The target is the RCK C-terminal domain of an uncharacterized Mycoplasma pneumoniae protein, the MG323 homolog. Its binding site is built mostly from beta strands, with a few loops, and mixes hydrophobic side chains with polar and charged ones.

Target sequence: HGMETEIINLGNDILFVRAPVNNKKLFNRTLGEINIREHTNANLISIMRNGKDVVFPLGPNTQIQPGDVITAVCQLSGVNQYLRYINP

The binder is a nanobody, which starts as: DVQLVESGGGLVQPGGSLRLSCAASGFTFSFSIYGWFRQAPGKEREFIGTITYPGGFTWYAVSEKGRFTISRDNSKNTLYLQMNSLRPEDTAVYYCARADFVRSLGQMQYWGQGTLVTVSS

Backbone model:
């Protein structure tokens, strides 16, 4: 059993979302190649890897790897699109 | 055990500036989300913006972008809200809050008691 999706609602429809990434098309690709914001309007903050929130700051050369859990901020209206993108 | 204490509120004239502080103490997680909020009389609490620790990622509500800046002093475990071009409608009690990712909670978990900002002639 892996980590489940966790959401903190800040109010005003702003959400922090921490969720595992299971979309194999993203593995071992850089954030610059993927351009998640263009597809989902989410802003990625950090990656938890090997039990630590250790990949930040995120940059265009940061890679997503199997087992990553991503923390992002997005609006409520876009959260389902984001989650479906990282976990189709 | 987590405590947040806001300070720096007061009376300021329209067009003025004010810097609020939020001193944080207590245990630390590997990753925490801090936020600034405000509540004007008779209104719901309003989100202003957020900053993460570590990493210092900031995000602001659209209405406040450009006038307010959130920052953190790493050595003092203190957050700041710099407010410029203040208007009477910015009059409110300003709160600092913190959340850590924990199962069963979906909201900010720790709140300060607030500091009053009054913008008036």

Each variant is made from the best design so far. However plausible they look, all structures and binding effects here are computed, not measured.

## Positions 100 and 103

The first variant puts glutamate in place of Asp100 and alanine in place of Arg103, both in the binder's CDR3 loop. Asp100 grazes the target's Ile8, while Arg103 has no lasting partner. The pair is predicted to destabilize the complex and is dropped. No reliable pose emerges, and the two effects cannot be separated here.

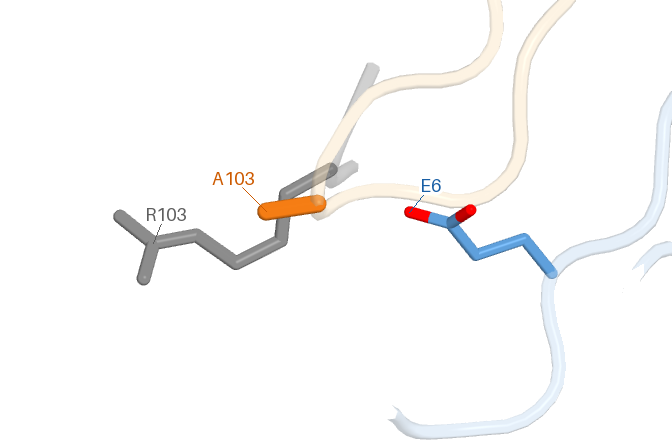
Alanine (orange) in place of Arg103 (gray), with the target's Glu6 (blue). Each close-up shows one of several predicted models, with close polar atoms joined by dashes; some don't hold up in repeat predictions, and the text doesn't count them.

## Position 103

Next comes alanine in place of Arg103 alone. This variant is also inferior by the score, and its placement is uncertain. Contacts do not explain the loss, though the arginine's charge might matter at a distance.

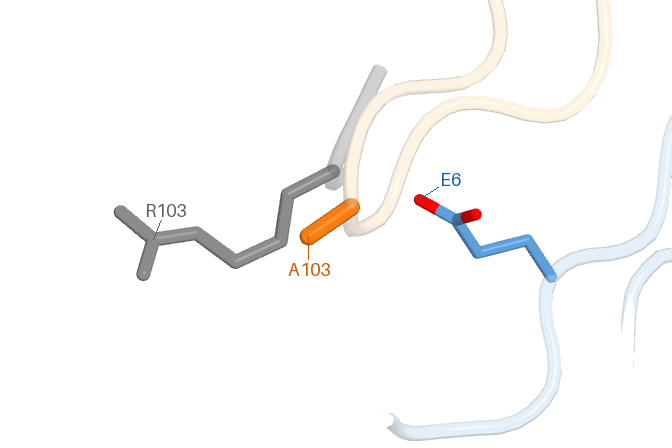
Alanine in place of Arg103, with the target's Glu6.

## Position 54

In CDR2, methionine goes in place of Pro54, which makes no consistent contact with the target. The modelled interaction gets weaker, so the starting design stays. There is no dependable pose to show why.

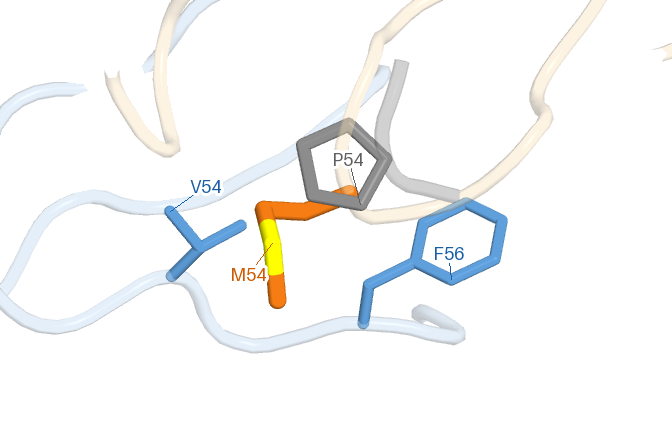
Methionine in place of Pro54, with the target's Val54 and Phe56.

## Position 101

This variant has isoleucine in place of Phe101, a CDR3 residue lying against the target's Glu6, Ile8, Phe16, Arg18 and Thr71. It is predicted to bind much more weakly and cannot be placed reliably. Hydrophobicity alone seems insufficient: a short, branched side chain probably cannot cover the surface that a flat ring does.

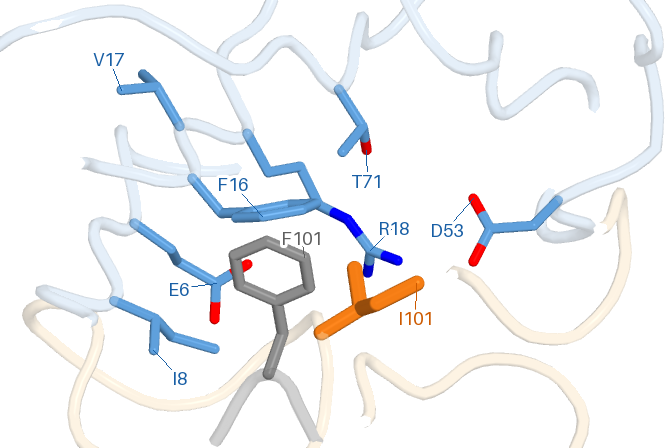
Isoleucine in place of Phe101, laid onto the earlier pose, with target residues including Ile8, Phe16 and Arg18.

## Positions 57 and 105

Two swaps come together: asparagine in place of Phe57 in CDR2, and valine in place of Leu105 in CDR3. Phe57 rests on the target's Ile45 and Val73, whereas Leu105 has no regular contact. The variant is superior by the score and becomes the best design so far.

Asn57 still lies against Ile45 and adds a hydrogen bond to its backbone, while Val105 stays free. Elsewhere, the binder's Phe31 gains the target's Ser46 and Thr52 trades target Phe16 for Ile45, while some packing on target Ile8 and Leu10 is lost. An amide pairing with exposed strand backbone is a plausible benefit, but neither swap is tested alone.

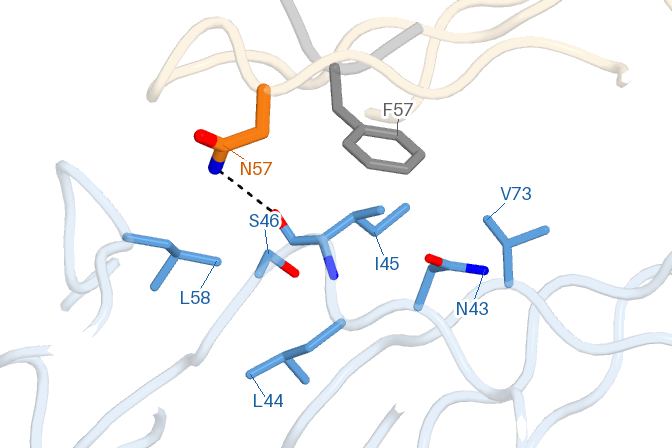
Asparagine in place of Phe57, with target residues including Ile45, Leu58 and Val73.

## Position 31

In CDR1, proline goes in place of Phe31, which now touches the target's Ser46 and Val54. The swap is predicted to destabilize the complex and is set aside.

Pro31 keeps only Ser46, and the binder shifts, losing hydrogen bonds to the target's Asn9 and Asn12 and the contact between its own Met108 and target Leu10. The large ring may help hold the whole nanobody in position.

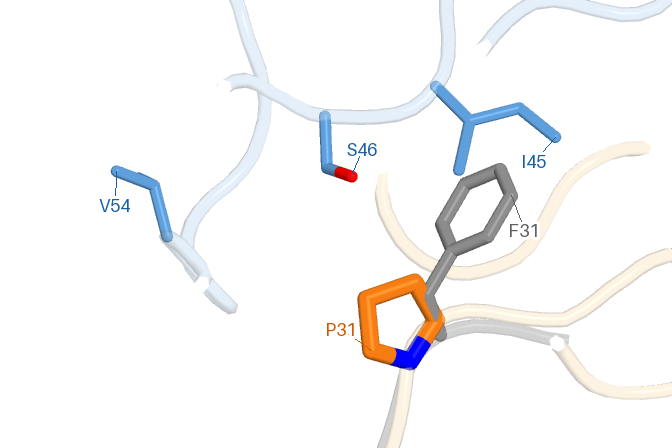
Proline in place of Phe31, with the old binder laid onto the new pose beside the target's Ile45, Ser46 and Val54.

## Position 54 again

Methionine in place of Pro54 returns, now in a design where the proline leans on the target's Phe56. This time the modelled interaction gets stronger, and the swap is carried forward.

Met54 settles against the target's Val54. The binder's Ser30 bonds to the backbone of target Lys52, Phe31 exchanges target Ser46 for Met48, and Ile33 reaches target Thr71, although Phe47 and Thr52 each give up a contact. Since the same swap hurt earlier, its value appears to depend on its surroundings, perhaps on nearby Asn57.

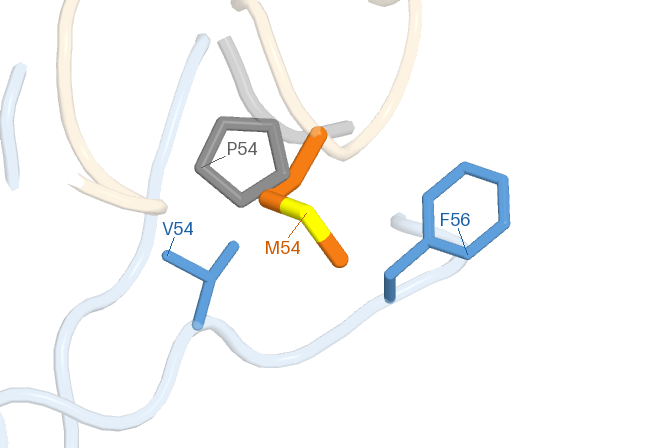
Methionine in place of the binder's Pro54, beside the target's Val54 and Phe56.

## Position 102

Here proline goes in place of Val102, a CDR3 residue with no persistent target contact. By the score, the result is far inferior, and valine stays. Pro102 only brushes the target's Glu6 and Arg18, which does not account for so large a loss.

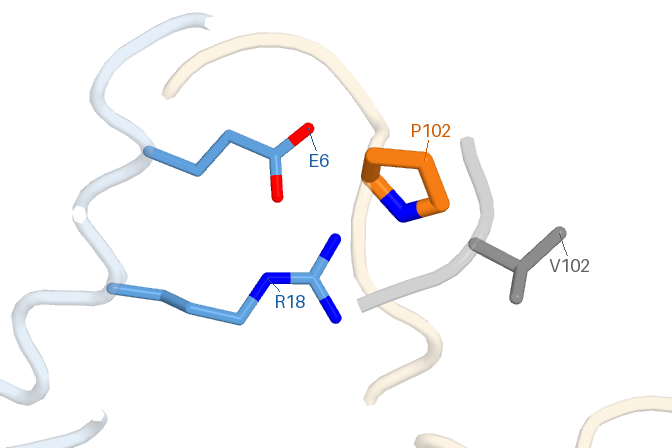
Proline in place of Val102, with the target's Glu6 and Arg18.

## Positions 29 and 102

This variant combines proline in place of Val102 with asparagine in place of Phe29 in CDR1. Neither old residue holds on to the target. The combination is predicted to bind more tightly, and both swaps join the best design so far.

Asn29 makes no stable contact, and Pro102 again skims target Glu6 and Arg18. The binder's Phe31, Phe47 and Thr52 pick up the target's Val54, Asn12 and Ile45, respectively, while Ser30 loses its hydrogen bond and Phe101 leaves target Phe16. Only Asn29 distinguishes this variant from the previous one, so it helps when Pro102 is present, possibly by changing how the loops sit.

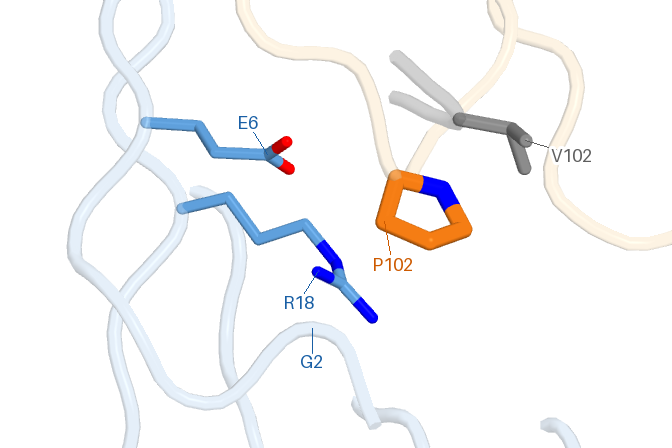
Proline in place of Val102, with the target's Gly2, Glu6 and Arg18.

## Position 57

Now arginine goes in place of Asn57, which bonds to the backbone of the target's Ile45 and lies against Ile45 and Leu58. The modelled interaction gets weaker, so asparagine remains.

Arg57 keeps that packing but bonds to the backbones of target Leu44 and Leu58 instead. More hydrogen bonds need not be better: a long, charged side chain may cost more to immobilize and strip of water.

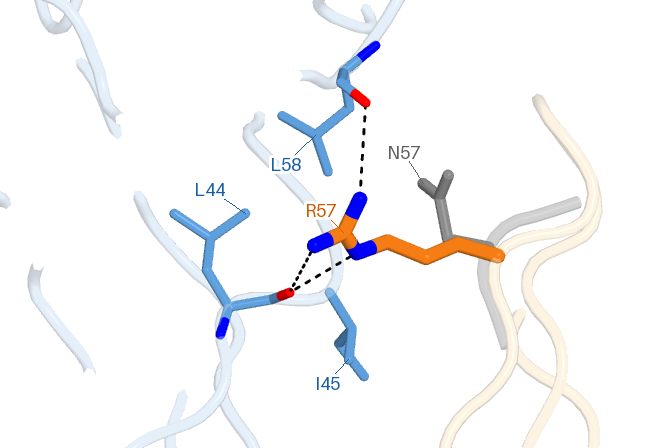
Arginine in place of Asn57, with the target's Leu44, Ile45 and Leu58.

## Serine at 101

The next swap is serine in place of Phe101, whose ring now covers the target's Glu6, Ile8, Arg18 and Thr71. It is predicted to destabilize the complex severely, and no trustworthy pose results. So small a side chain probably leaves that surface uncovered.

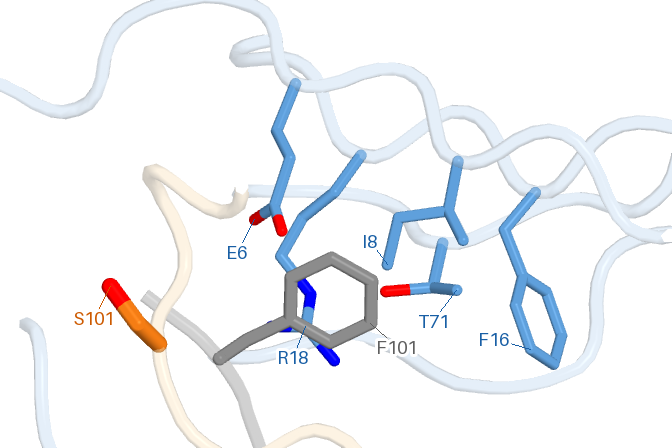
Serine in place of Phe101, with the target's Glu6, Ile8, Phe16, Arg18 and Thr71.

## Position 59

In CDR2, histidine goes in place of Trp59, which spans the target's Ile14, Asn43 and Val73. Predicted binding is much weaker, and the pose is unresolved. Histidine is aromatic too, but likely too small and polar for this largely hydrophobic patch.

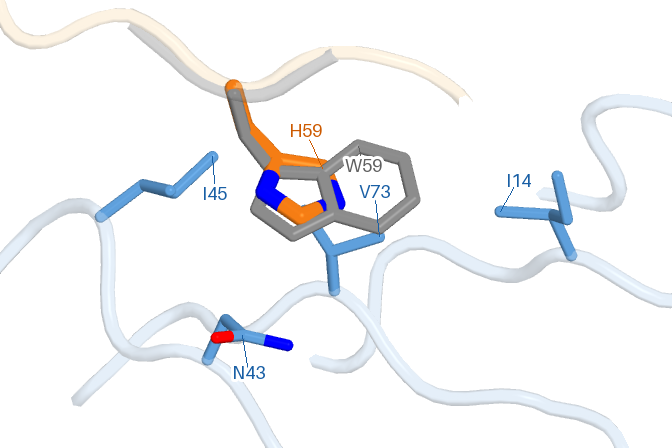
Histidine in place of Trp59, laid onto the earlier pose, with the target's Ile14, Asn43, Ile45 and Val73.

## Threonine at 101

Another variant puts threonine in place of Phe101, the ring over target Glu6, Ile8, Arg18 and Thr71. It is far inferior by the score, with no convincing placement. Isoleucine, serine and threonine all fare badly, which suggests that this position needs a broad, probably aromatic side chain.

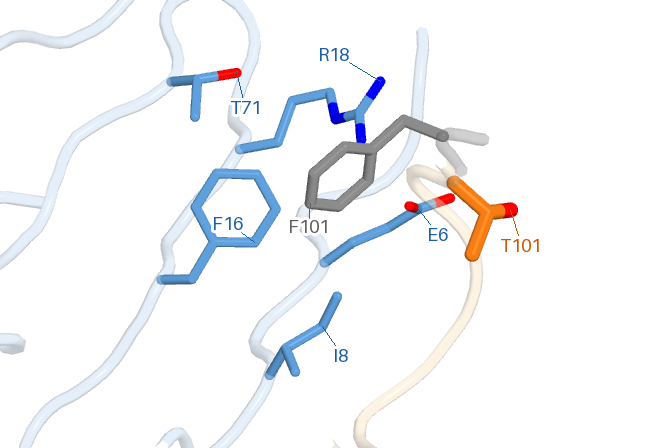
Threonine in place of Phe101, with the target's Glu6, Ile8, Phe16, Arg18 and Thr71.

## Positions 33 and 107

This pair is aspartate in place of Ile33 in CDR1 and glutamate in place of Gln107 in CDR3. Ile33 nestles against the target's Phe16, Ile45 and Thr71, and Gln107 just reaches its Ile8. The modelled interaction gets far weaker, and neither swap is kept.

The pose is uncertain. Burying a charge at position 33 is a likely cost, though the glutamate may contribute.

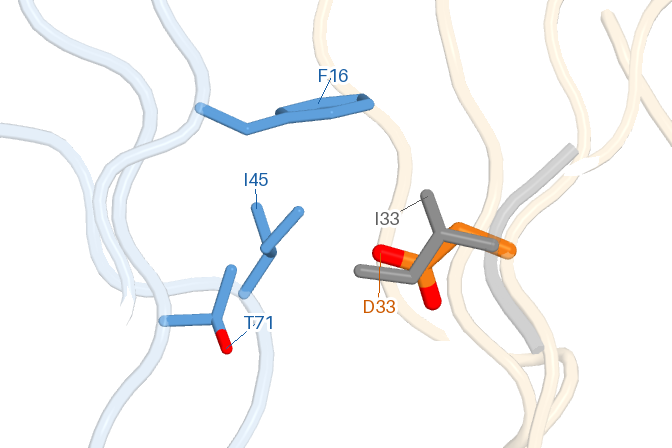
Aspartate in place of Ile33, laid onto the earlier pose, with the target's Phe16, Ile45 and Thr71.

## Leucine at 105

Leucine in place of Val105 restores the starting residue where valine lightly touches the target's Ile7. The swap is predicted to stabilize the complex and is carried forward.

Leu105 itself only grazes target Glu6, but its neighbor Ser104 now hydrogen-bonds to that glutamate through both backbone and side chain. Bonds to the target's Asn9 and Asn12 disappear. The benefit therefore seems indirect, arising from how CDR3 lies along the strand.

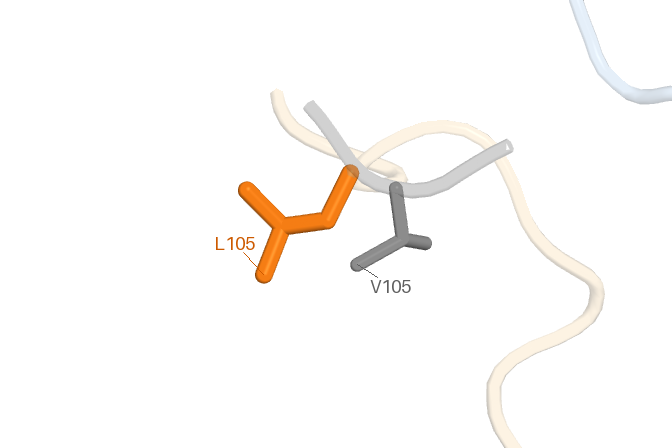
Leucine in place of Val105, with no target residue near enough to draw.

## Tyrosine at 105

Next, tyrosine goes in place of Leu105, which has only that glancing contact with target Glu6. This variant is predicted to bind far more weakly, so leucine stays.

Tyr105 finds no lasting partner and the binder moves. Pro102 loses the target's Gly2, and Ser104 loses a hydrogen bond to Glu6. The bulky ring may disturb the loop arrangement that leucine supports.

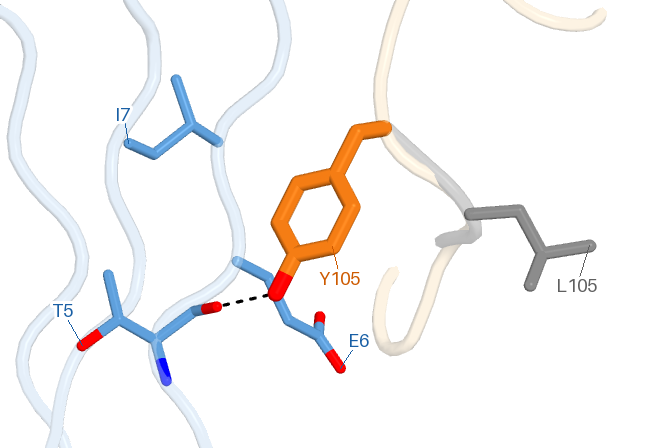
Tyrosine in place of Leu105, with the target's Thr5, Glu6 and Ile7.

## Positions 31 and 106

This variant has lysine in place of Phe31 and, in CDR3, tyrosine in place of Gly106. Phe31 sits against the target's Met48, Lys52 and Val54, while Gly106 skims its Ile7, Ile8 and Asn9. The result is far inferior by the score and is discarded.

No reliable pose is found. Lysine could be repelled by target Lys52, and tyrosine could crowd the strand, but either swap might be responsible.

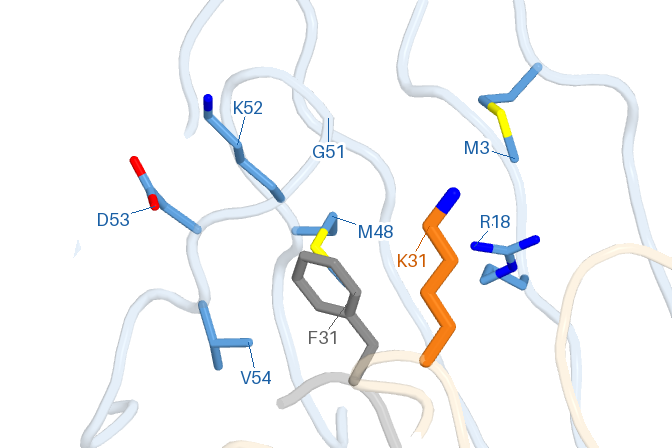
Lysine in place of Phe31, with target residues including Met48, Lys52 and Val54.

## The resulting design

The best design overall is the variant that restores Leu105, and it is far superior to the start by the score. It carries asparagine in place of Phe29, methionine in place of Pro54, asparagine in place of Phe57 and proline in place of Val102. Its interface is predicted with confidence.

Final sequence: DVQLVESGGGLVQPGGSLRLSCAASGFTNSFSIYGWFRQAPGKEREFIGTITYMGGNTWYAVSEKGRFTISRDNSKNTLYLQMNSLRPEDTAVYYCARADFPRSLGQMQYWGQGTLVTVSS

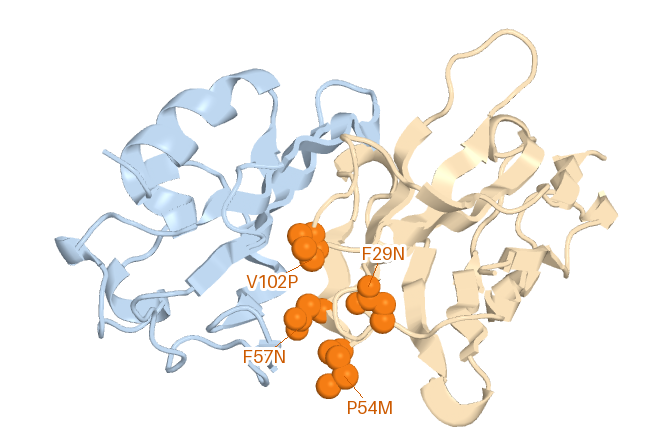
The whole final complex, with the target in pale blue, the binder in pale orange and side chains that differ from the start as orange spheres.

## What this target wants

The predictions favor large aromatic side chains at three binder positions: Phe101 over the target's Glu6, Ile8 and Arg18, Trp59 over its Ile14, Asn43 and Val73, and Phe31 against its Met48, Lys52 and Val54. The binder's Ile33 and Met108, with framework residues Phe37 and Phe47, cover the hydrophobic surface around target Leu10 and Phe16.

Small polar residues supply modelled hydrogen bonds, from Asn57 to the backbone of target Ile45 and from Ser104 to target Glu6. Leucine is preferred at binder position 105, while Met54 and Pro102 are favored only alongside other swaps, so a rejected swap can deserve another try once the design has changed.

The predictions argue against shrinking the three aromatic residues, and against arginine at 57 or tyrosine at 105. Less certainly, because those swaps came in pairs, they also discourage charge at 31, 33 or 107 and bulk at 106.